# Varying a minibinder against urease subunit gamma

The target is urease subunit gamma: MGMNLSPKEMERLTVFMAAELARRRKDRGVKLNHPETVAYISDWACEAAREGKSVSRIRSEATQLLTREDVMEGVPELVDMIQVEPVFPDGTKLVTIHDPIRADDPEQLETVDPAPDADLETEGSR

The starting binder is: SSGYTEEEYEEMLERGLKKLRRKAESAFSPEQAEFLINEFYEMAKIYGLEDAIGVEKALMKYLDNQ

The two are predicted to dock like this:
Amino acid sequence: MGMNLSPKEMERLTVFMAAELARRRKDRGVKLNHPETVAYISDWACEAAREGKSVSRIRSEATQLLTREDVMEGVPELVDMIQVEPVFPDGTKLVTIHDPIRADDPEQLETVDPAPDADLETEGSR
Amino acid sequence: SSGYTEEEYEEMLERGLKKLRRKAESAFSPEQAEFLINEFYEMAKIYGLEDAIGVEKALMKYLDNQ
């Protein structure tokens, strides 16, 4: 018995397949082209939304997924904005990610600040 | 495992594609199932057989969890 998926739901499956291919290439050290880069980031954003990350966290973290070393020359400038409409636990929302490829190499990626909610920074002034 | 001949990879891909088609046809309308299979096939033409098999397995797992 078949279910009817909307065109948007079918597109989500296409993004998943393209992203899986991109992940396999990245794991082997092969530089990603433009469509692979978009799929990689788009799929990540959709999964992050399903996990309950906020729009602002997704925007921030999506710029720390790939570096210029991960993509073919010119791709960072071609991918200056990615718009997705992921499904969050509380509904579908538009997420716009600007300039997602910013770091030259992994050493330039921002790490999670060890101080935010898990340490004394929020409670430490007490 | 890795190390299969090209012919063995082709047979693996074809068997996996048959399973994927059956699962898609049980989960979706015939038109949607064919769309998914065609999208997979077009991607497989771009990449090597080992990668295509890997994506097929990932997609089967994705559909099992839906």

All structures and binding effects described here are predicted by computation, not measured.

## 1. Q32F + A58V

With Q32F + A58V, the binder is predicted to bind more weakly than its parent sequence, the starting design. Binder Q32 originally touches target N4, L5 and M10 and hydrogen-bonds to the L5 backbone, while binder A58 rests against target F16 and E20. The variant has no reliable placement, and either larger side chain could be responsible.

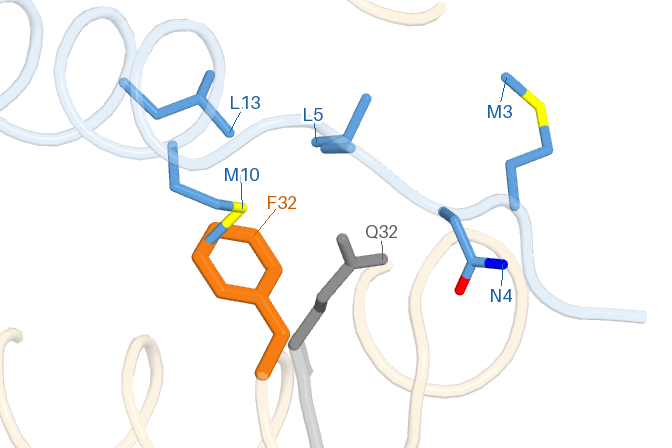
Q32F overlaid on the parent's pose, with the old side chain gray, the new one orange and target residues, including L5 and M10, blue. Only one of the repeated predictions is pictured each time, with dashes for its possible hydrogen bonds; some don't hold up in repeat predictions, and the text doesn't count them.

## 2. L36V

Predicted affinity decreases with L36V. The leucine on binder helix 2 reaches target L13 and M17, and the shorter valine may cover that hydrophobic patch less well. The modelled complex is too uncertain to confirm this.

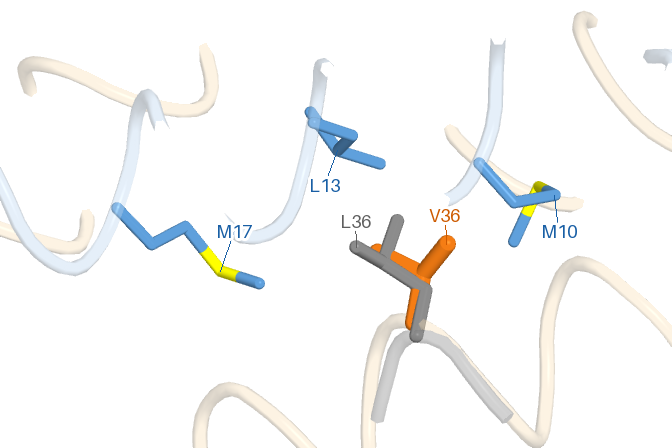
L36V beside target M10, L13 and M17.

## 3. Q32N

Q32N scores about level with the parent sequence and is not kept. The shorter amide retains target M10 but gives up N4, L5 and the backbone hydrogen bond. Binder F28 gains contact with target L13, which may compensate.

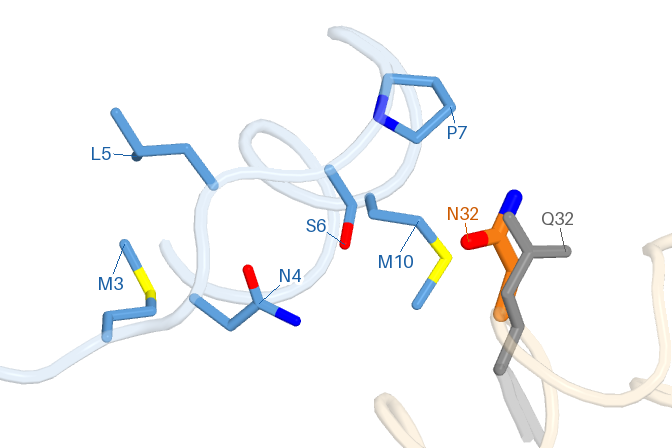
Q32N near target N4, L5 and M10.

## 4. Q32E

Predicted binding is essentially unchanged by Q32E, so the parent sequence stays. Glutamate touches only target L5 and cannot donate a hydrogen bond as glutamine can. The bond to the target's backbone again looks dispensable.

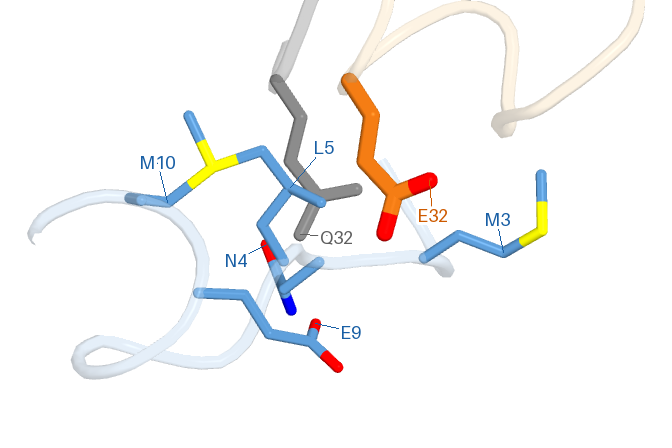
Q32E with target L5, E9 and M10.

## 5. G54W + V55N

G54W + V55N, both on binder helix 3, weakens predicted binding. Binder G54 originally grazes target R24, and binder V55 nestles among target M17, E20 and L21. No dependable complex emerges, perhaps because tryptophan needs too much room or polar asparagine is costly to bury.

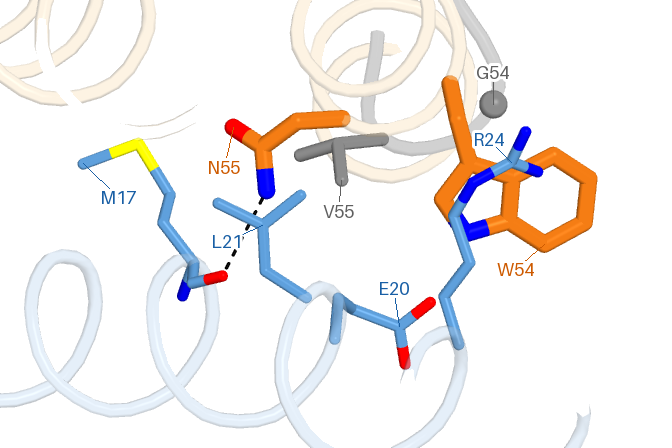
G54W + V55N among target M17, E20, L21 and R24.

## 6. Y9L + L36V

The Y9L + L36V variant is predicted to bind far more tightly and becomes the parent sequence. Binder V36 only brushes target M10 and M17, while binder F28 picks up target L13.

Because L36V alone scores below the start, Y9L makes the difference, at least alongside valine. Yet neither residue at position 9, on binder helix 1, steadily touches the target. An effect on the binder's own packing is possible, but the contacts do not explain the gain.

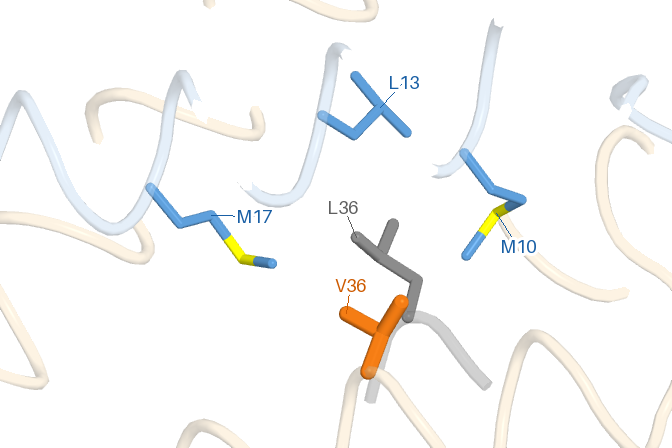
L36V facing target M10, L13 and M17.

## 7. Q32Y + D51W

Predicted affinity falls sharply with Q32Y + D51W. In the parent sequence, binder Q32 meets target L5 and M10, while binder D51 touches target L21 and forms salt bridges with R24 and R28. Losing that negative charge is a plausible cause, though the variant cannot be placed reliably and tyrosine may contribute.

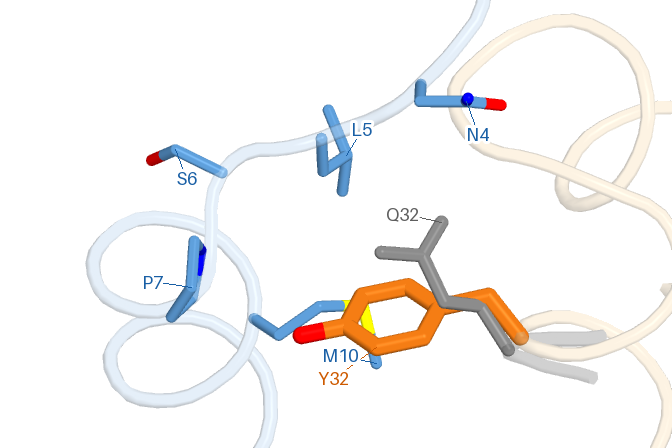
Q32Y overlaid on the parent's pose near target L5 and M10.

## 8. Q32E + K57E

Q32E + K57E scores far below the parent sequence and yields no convincing complex. Binder K57, on helix 3, has no lasting target contact to lose. Since Q32E is tolerated in the starting design, suspicion falls on the charge reversal or the combined negative charge, although the parent sequence now differs.

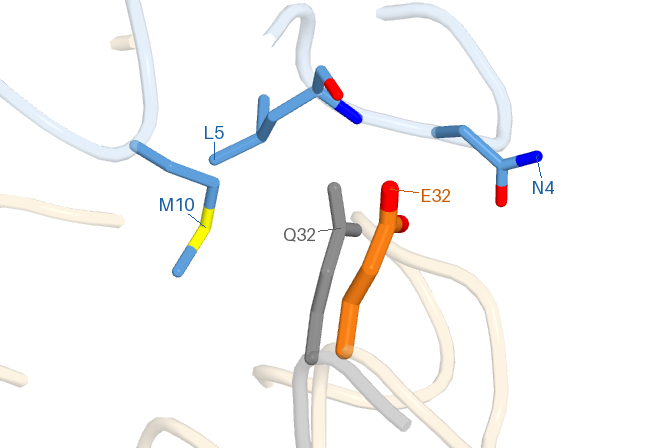
Q32E superimposed on the parent's pose beside target N4, L5 and M10.

## 9. L59T

L59T increases predicted affinity and is carried forward. The leucine on binder helix 3 presses against target F16 and M17, whereas threonine only skims these and L13. Binder V36 now settles against target M17, suggesting that less bulk at position 59 lets nearby residues fit more closely.

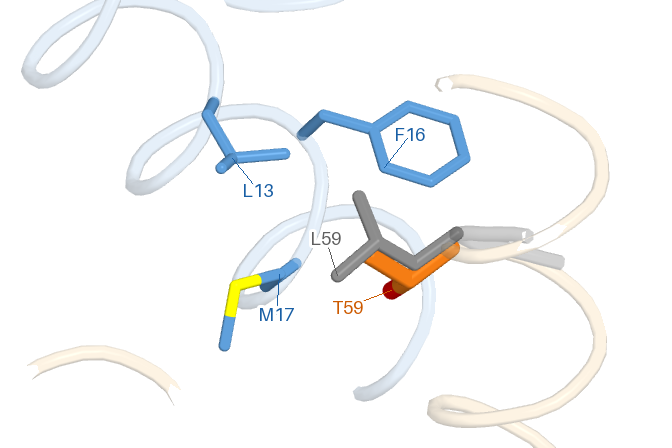
L59T opposite target L13, F16 and M17.

## 10. F28S + E50H

Predicted binding is much weaker for F28S + E50H. In the parent sequence, binder loop residue F28 covers target L5 and L13, and the backbone of binder E50 hydrogen-bonds to target R24. Serine probably cannot replace the ring's hydrophobic surface, but the variant's position is uncertain and either replacement could matter.

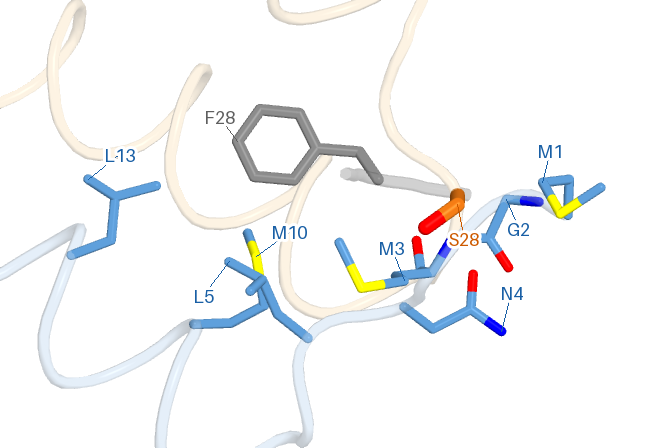
F28S overlaid on the parent's pose near target L5, M10 and L13.

## 11. V55I

With V55I, the binder is predicted to bind more weakly. Isoleucine keeps target E20 and L21 but trades M17 for R24, and binder M43 and D51 both lose target L21. One extra carbon seems enough to disturb this snug region.

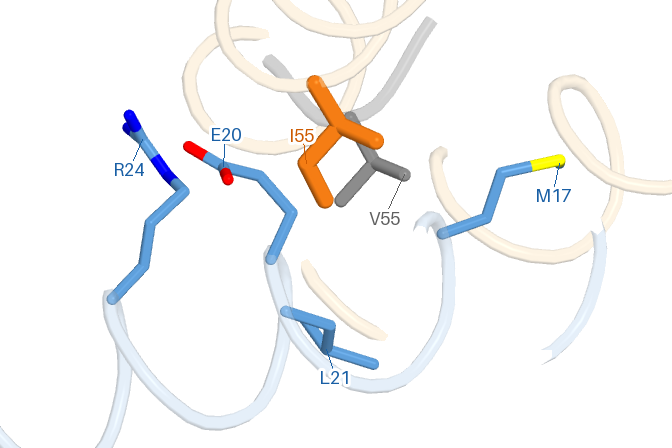
V55I amid target M17, E20, L21 and R24.

## 12. F28Y + A58V

F28Y + A58V greatly decreases predicted affinity, leaving no trustworthy arrangement. It adds a hydroxyl to the ring facing target L5 and L13, and bulk opposite target F16 and E20. Both variants containing A58V fare poorly, hinting at limited space, but that replacement is never tested alone.

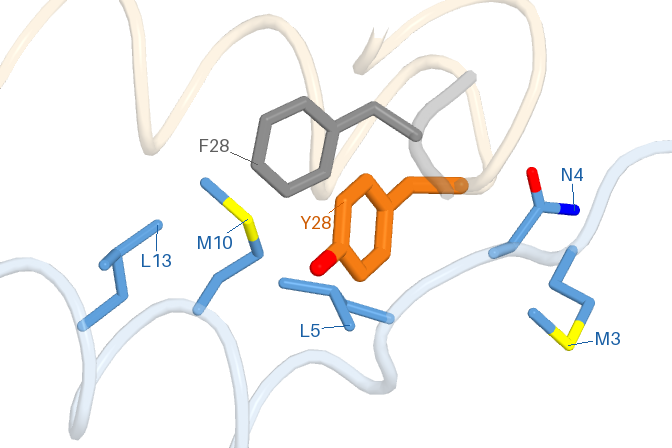
F28Y superimposed on the parent's pose by target L5, M10 and L13.

## 13. Y47R

Y47R leaves predicted affinity about where it was and is not adopted. The tyrosine on binder helix 2 lies against target L21 and R25. Arginine keeps L21 and forms a salt bridge with target E36, but its charge sits near the positive R25, so attraction and repulsion may cancel. Elsewhere, binder F28 and V36 gain target M10, while binder Q32 loses its hydrogen bond.

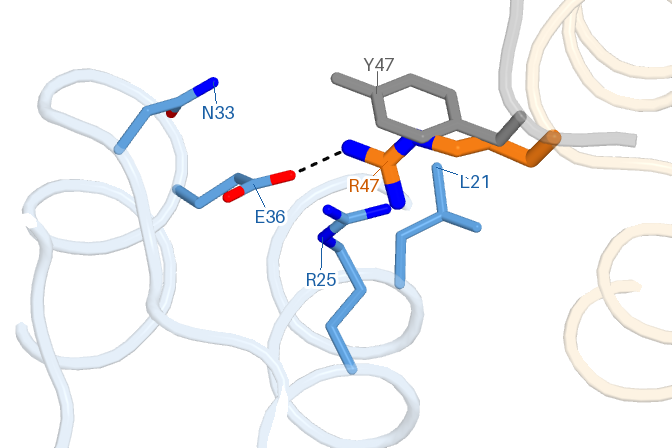
Y47R with target L21, R25 and E36.

## 14. V36R

The V36R variant scores far below the parent sequence. Valine sits against target M17, while arginine hardly reaches target M10. Binder T59 gains target M17, but binder M43 loses target L21. A long, charged side chain probably suits this oily surface poorly.

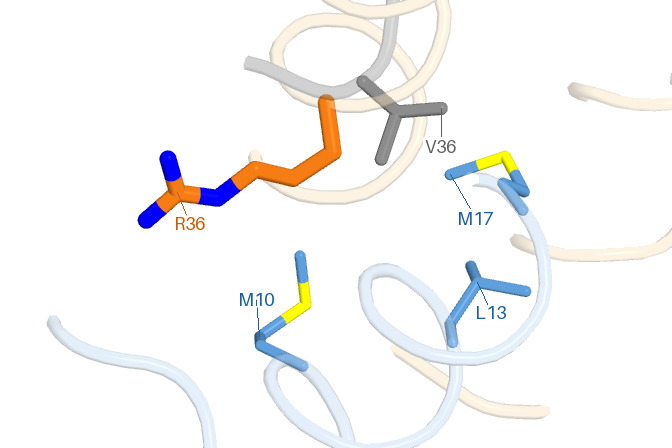
V36R near target M10, L13 and M17.

## 15. T59Y

T59Y makes predicted binding much weaker. Tyrosine engages target L13 and F16 more fully than threonine does, yet binder V36 loses target M17 and binder D51 loses target L21. As with leucine, bulk here appears to come at the expense of packing elsewhere.

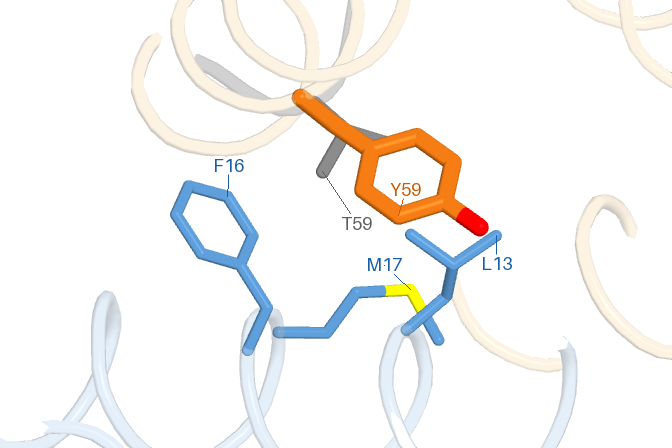
T59Y beside target L13, F16 and M17.

## 16. E50F

Predicted affinity drops steeply with E50F. The backbone hydrogen bond to target R24 disappears, and phenylalanine finds no stable partner. The binder shifts, separating its D51 from target L21 and breaking its Q32 bond to target L5. Since the original contact uses the backbone, glutamate's contribution may be indirect.

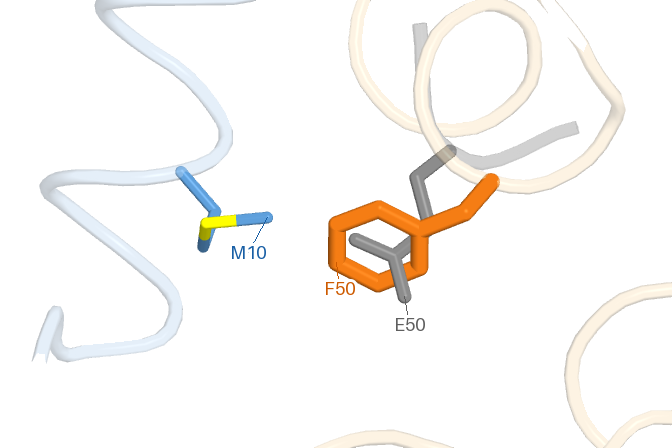
E50F with target M10, the parent binder overlaid on the new pose.

## 17. A27S + M43I

A27S + M43I scores roughly the same as the parent sequence, which is retained. Binder position 27 stays at the fringe of target N4 and L5, and binder I43 touches target L21 as methionine does. Either hydrophobic side chain apparently serves there.

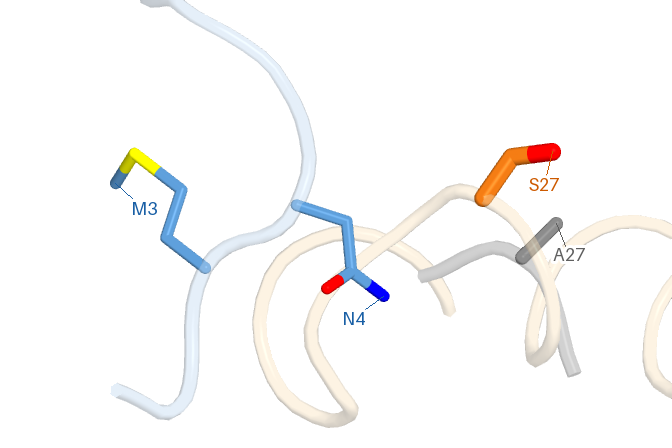
A27S next to target M3 and N4.

## 18. A24L

Predicted binding is stronger with A24L, which joins the parent sequence. Alanine on binder helix 1 has no persistent target contact, and leucine only just reaches target L13. Binder F28 and V36 gain target M10, while binder F35 loses it and Q32 loses its hydrogen bond. Leucine may help by rearranging the nearby hydrophobic packing.

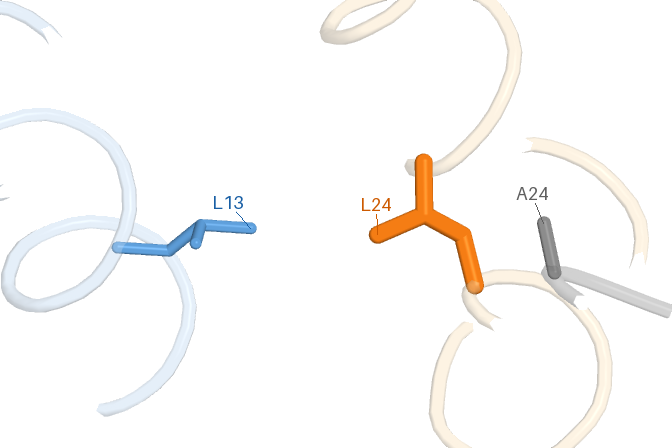
A24L alongside target L13.

## 19. F28H

The F28H variant is predicted to bind far more weakly. Phenylalanine spans target L5, E9, M10 and L13, whereas histidine gives no credible bound structure. Its smaller, more polar ring is probably a poor match for this mostly hydrophobic patch.

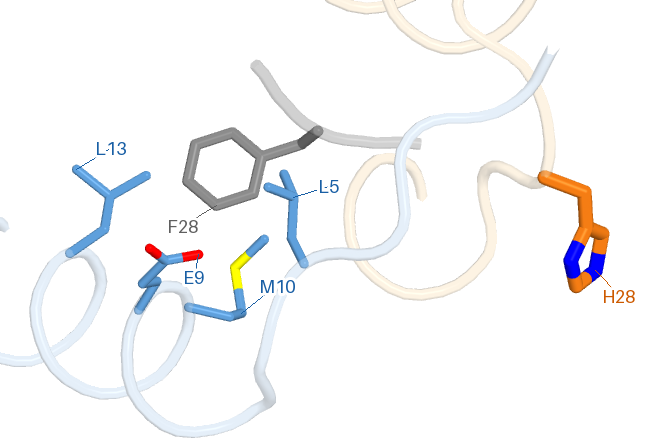
F28H overlaid on the parent's pose among target L5, E9, M10 and L13.

## What the predictions favor

The best design carries Y9L + A24L + L36V + L59T and is predicted to bind far more tightly than the start: SSGYTEEELEEMLERGLKKLRRKLESAFSPEQAEFVINEFYEMAKIYGLEDAIGVEKATMKYLDNQ

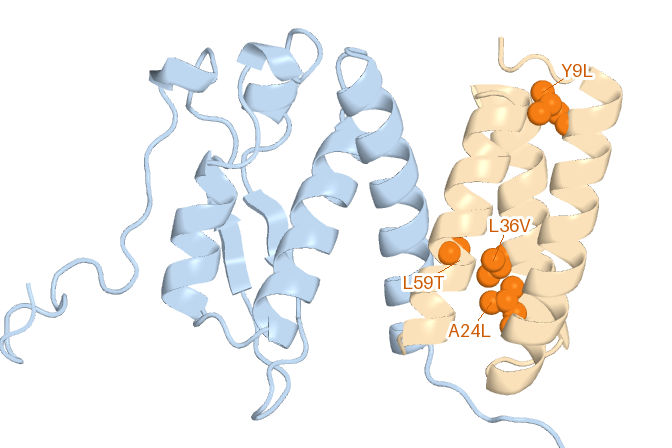
The final complex, with the target pale blue, the binder pale orange and side chains that differ from the start as orange spheres.

The predictions favor closely fitted hydrophobic side chains over the target's nonpolar surface. Binder F28 covers the patch around target L5, M10 and L13. Binder V36, F40 and V55 gather around target M17, binder M43 and Y47 meet target L21, and binder A58 and Y62 lie against target F16.

Polar contacts engage the target's arginines. Binder D51 pairs its negative charge with target R24 and R28, the backbone of binder E50 bonds to target R24, and binder Q66 hydrogen-bonds to target R50.

On the binder, the favored choices are phenylalanine at 28, glutamate at 50, valine at 55, compact threonine at 59, leucine at 24, and leucine at 9 alongside valine at 36. Positions 27, 32, 43 and 47 allow some variation. The predictions argue against a polar ring at 28, positive charge at 36, phenylalanine at 50, and extra bulk at 55 or 59, even where the larger residue itself touches the target more fully.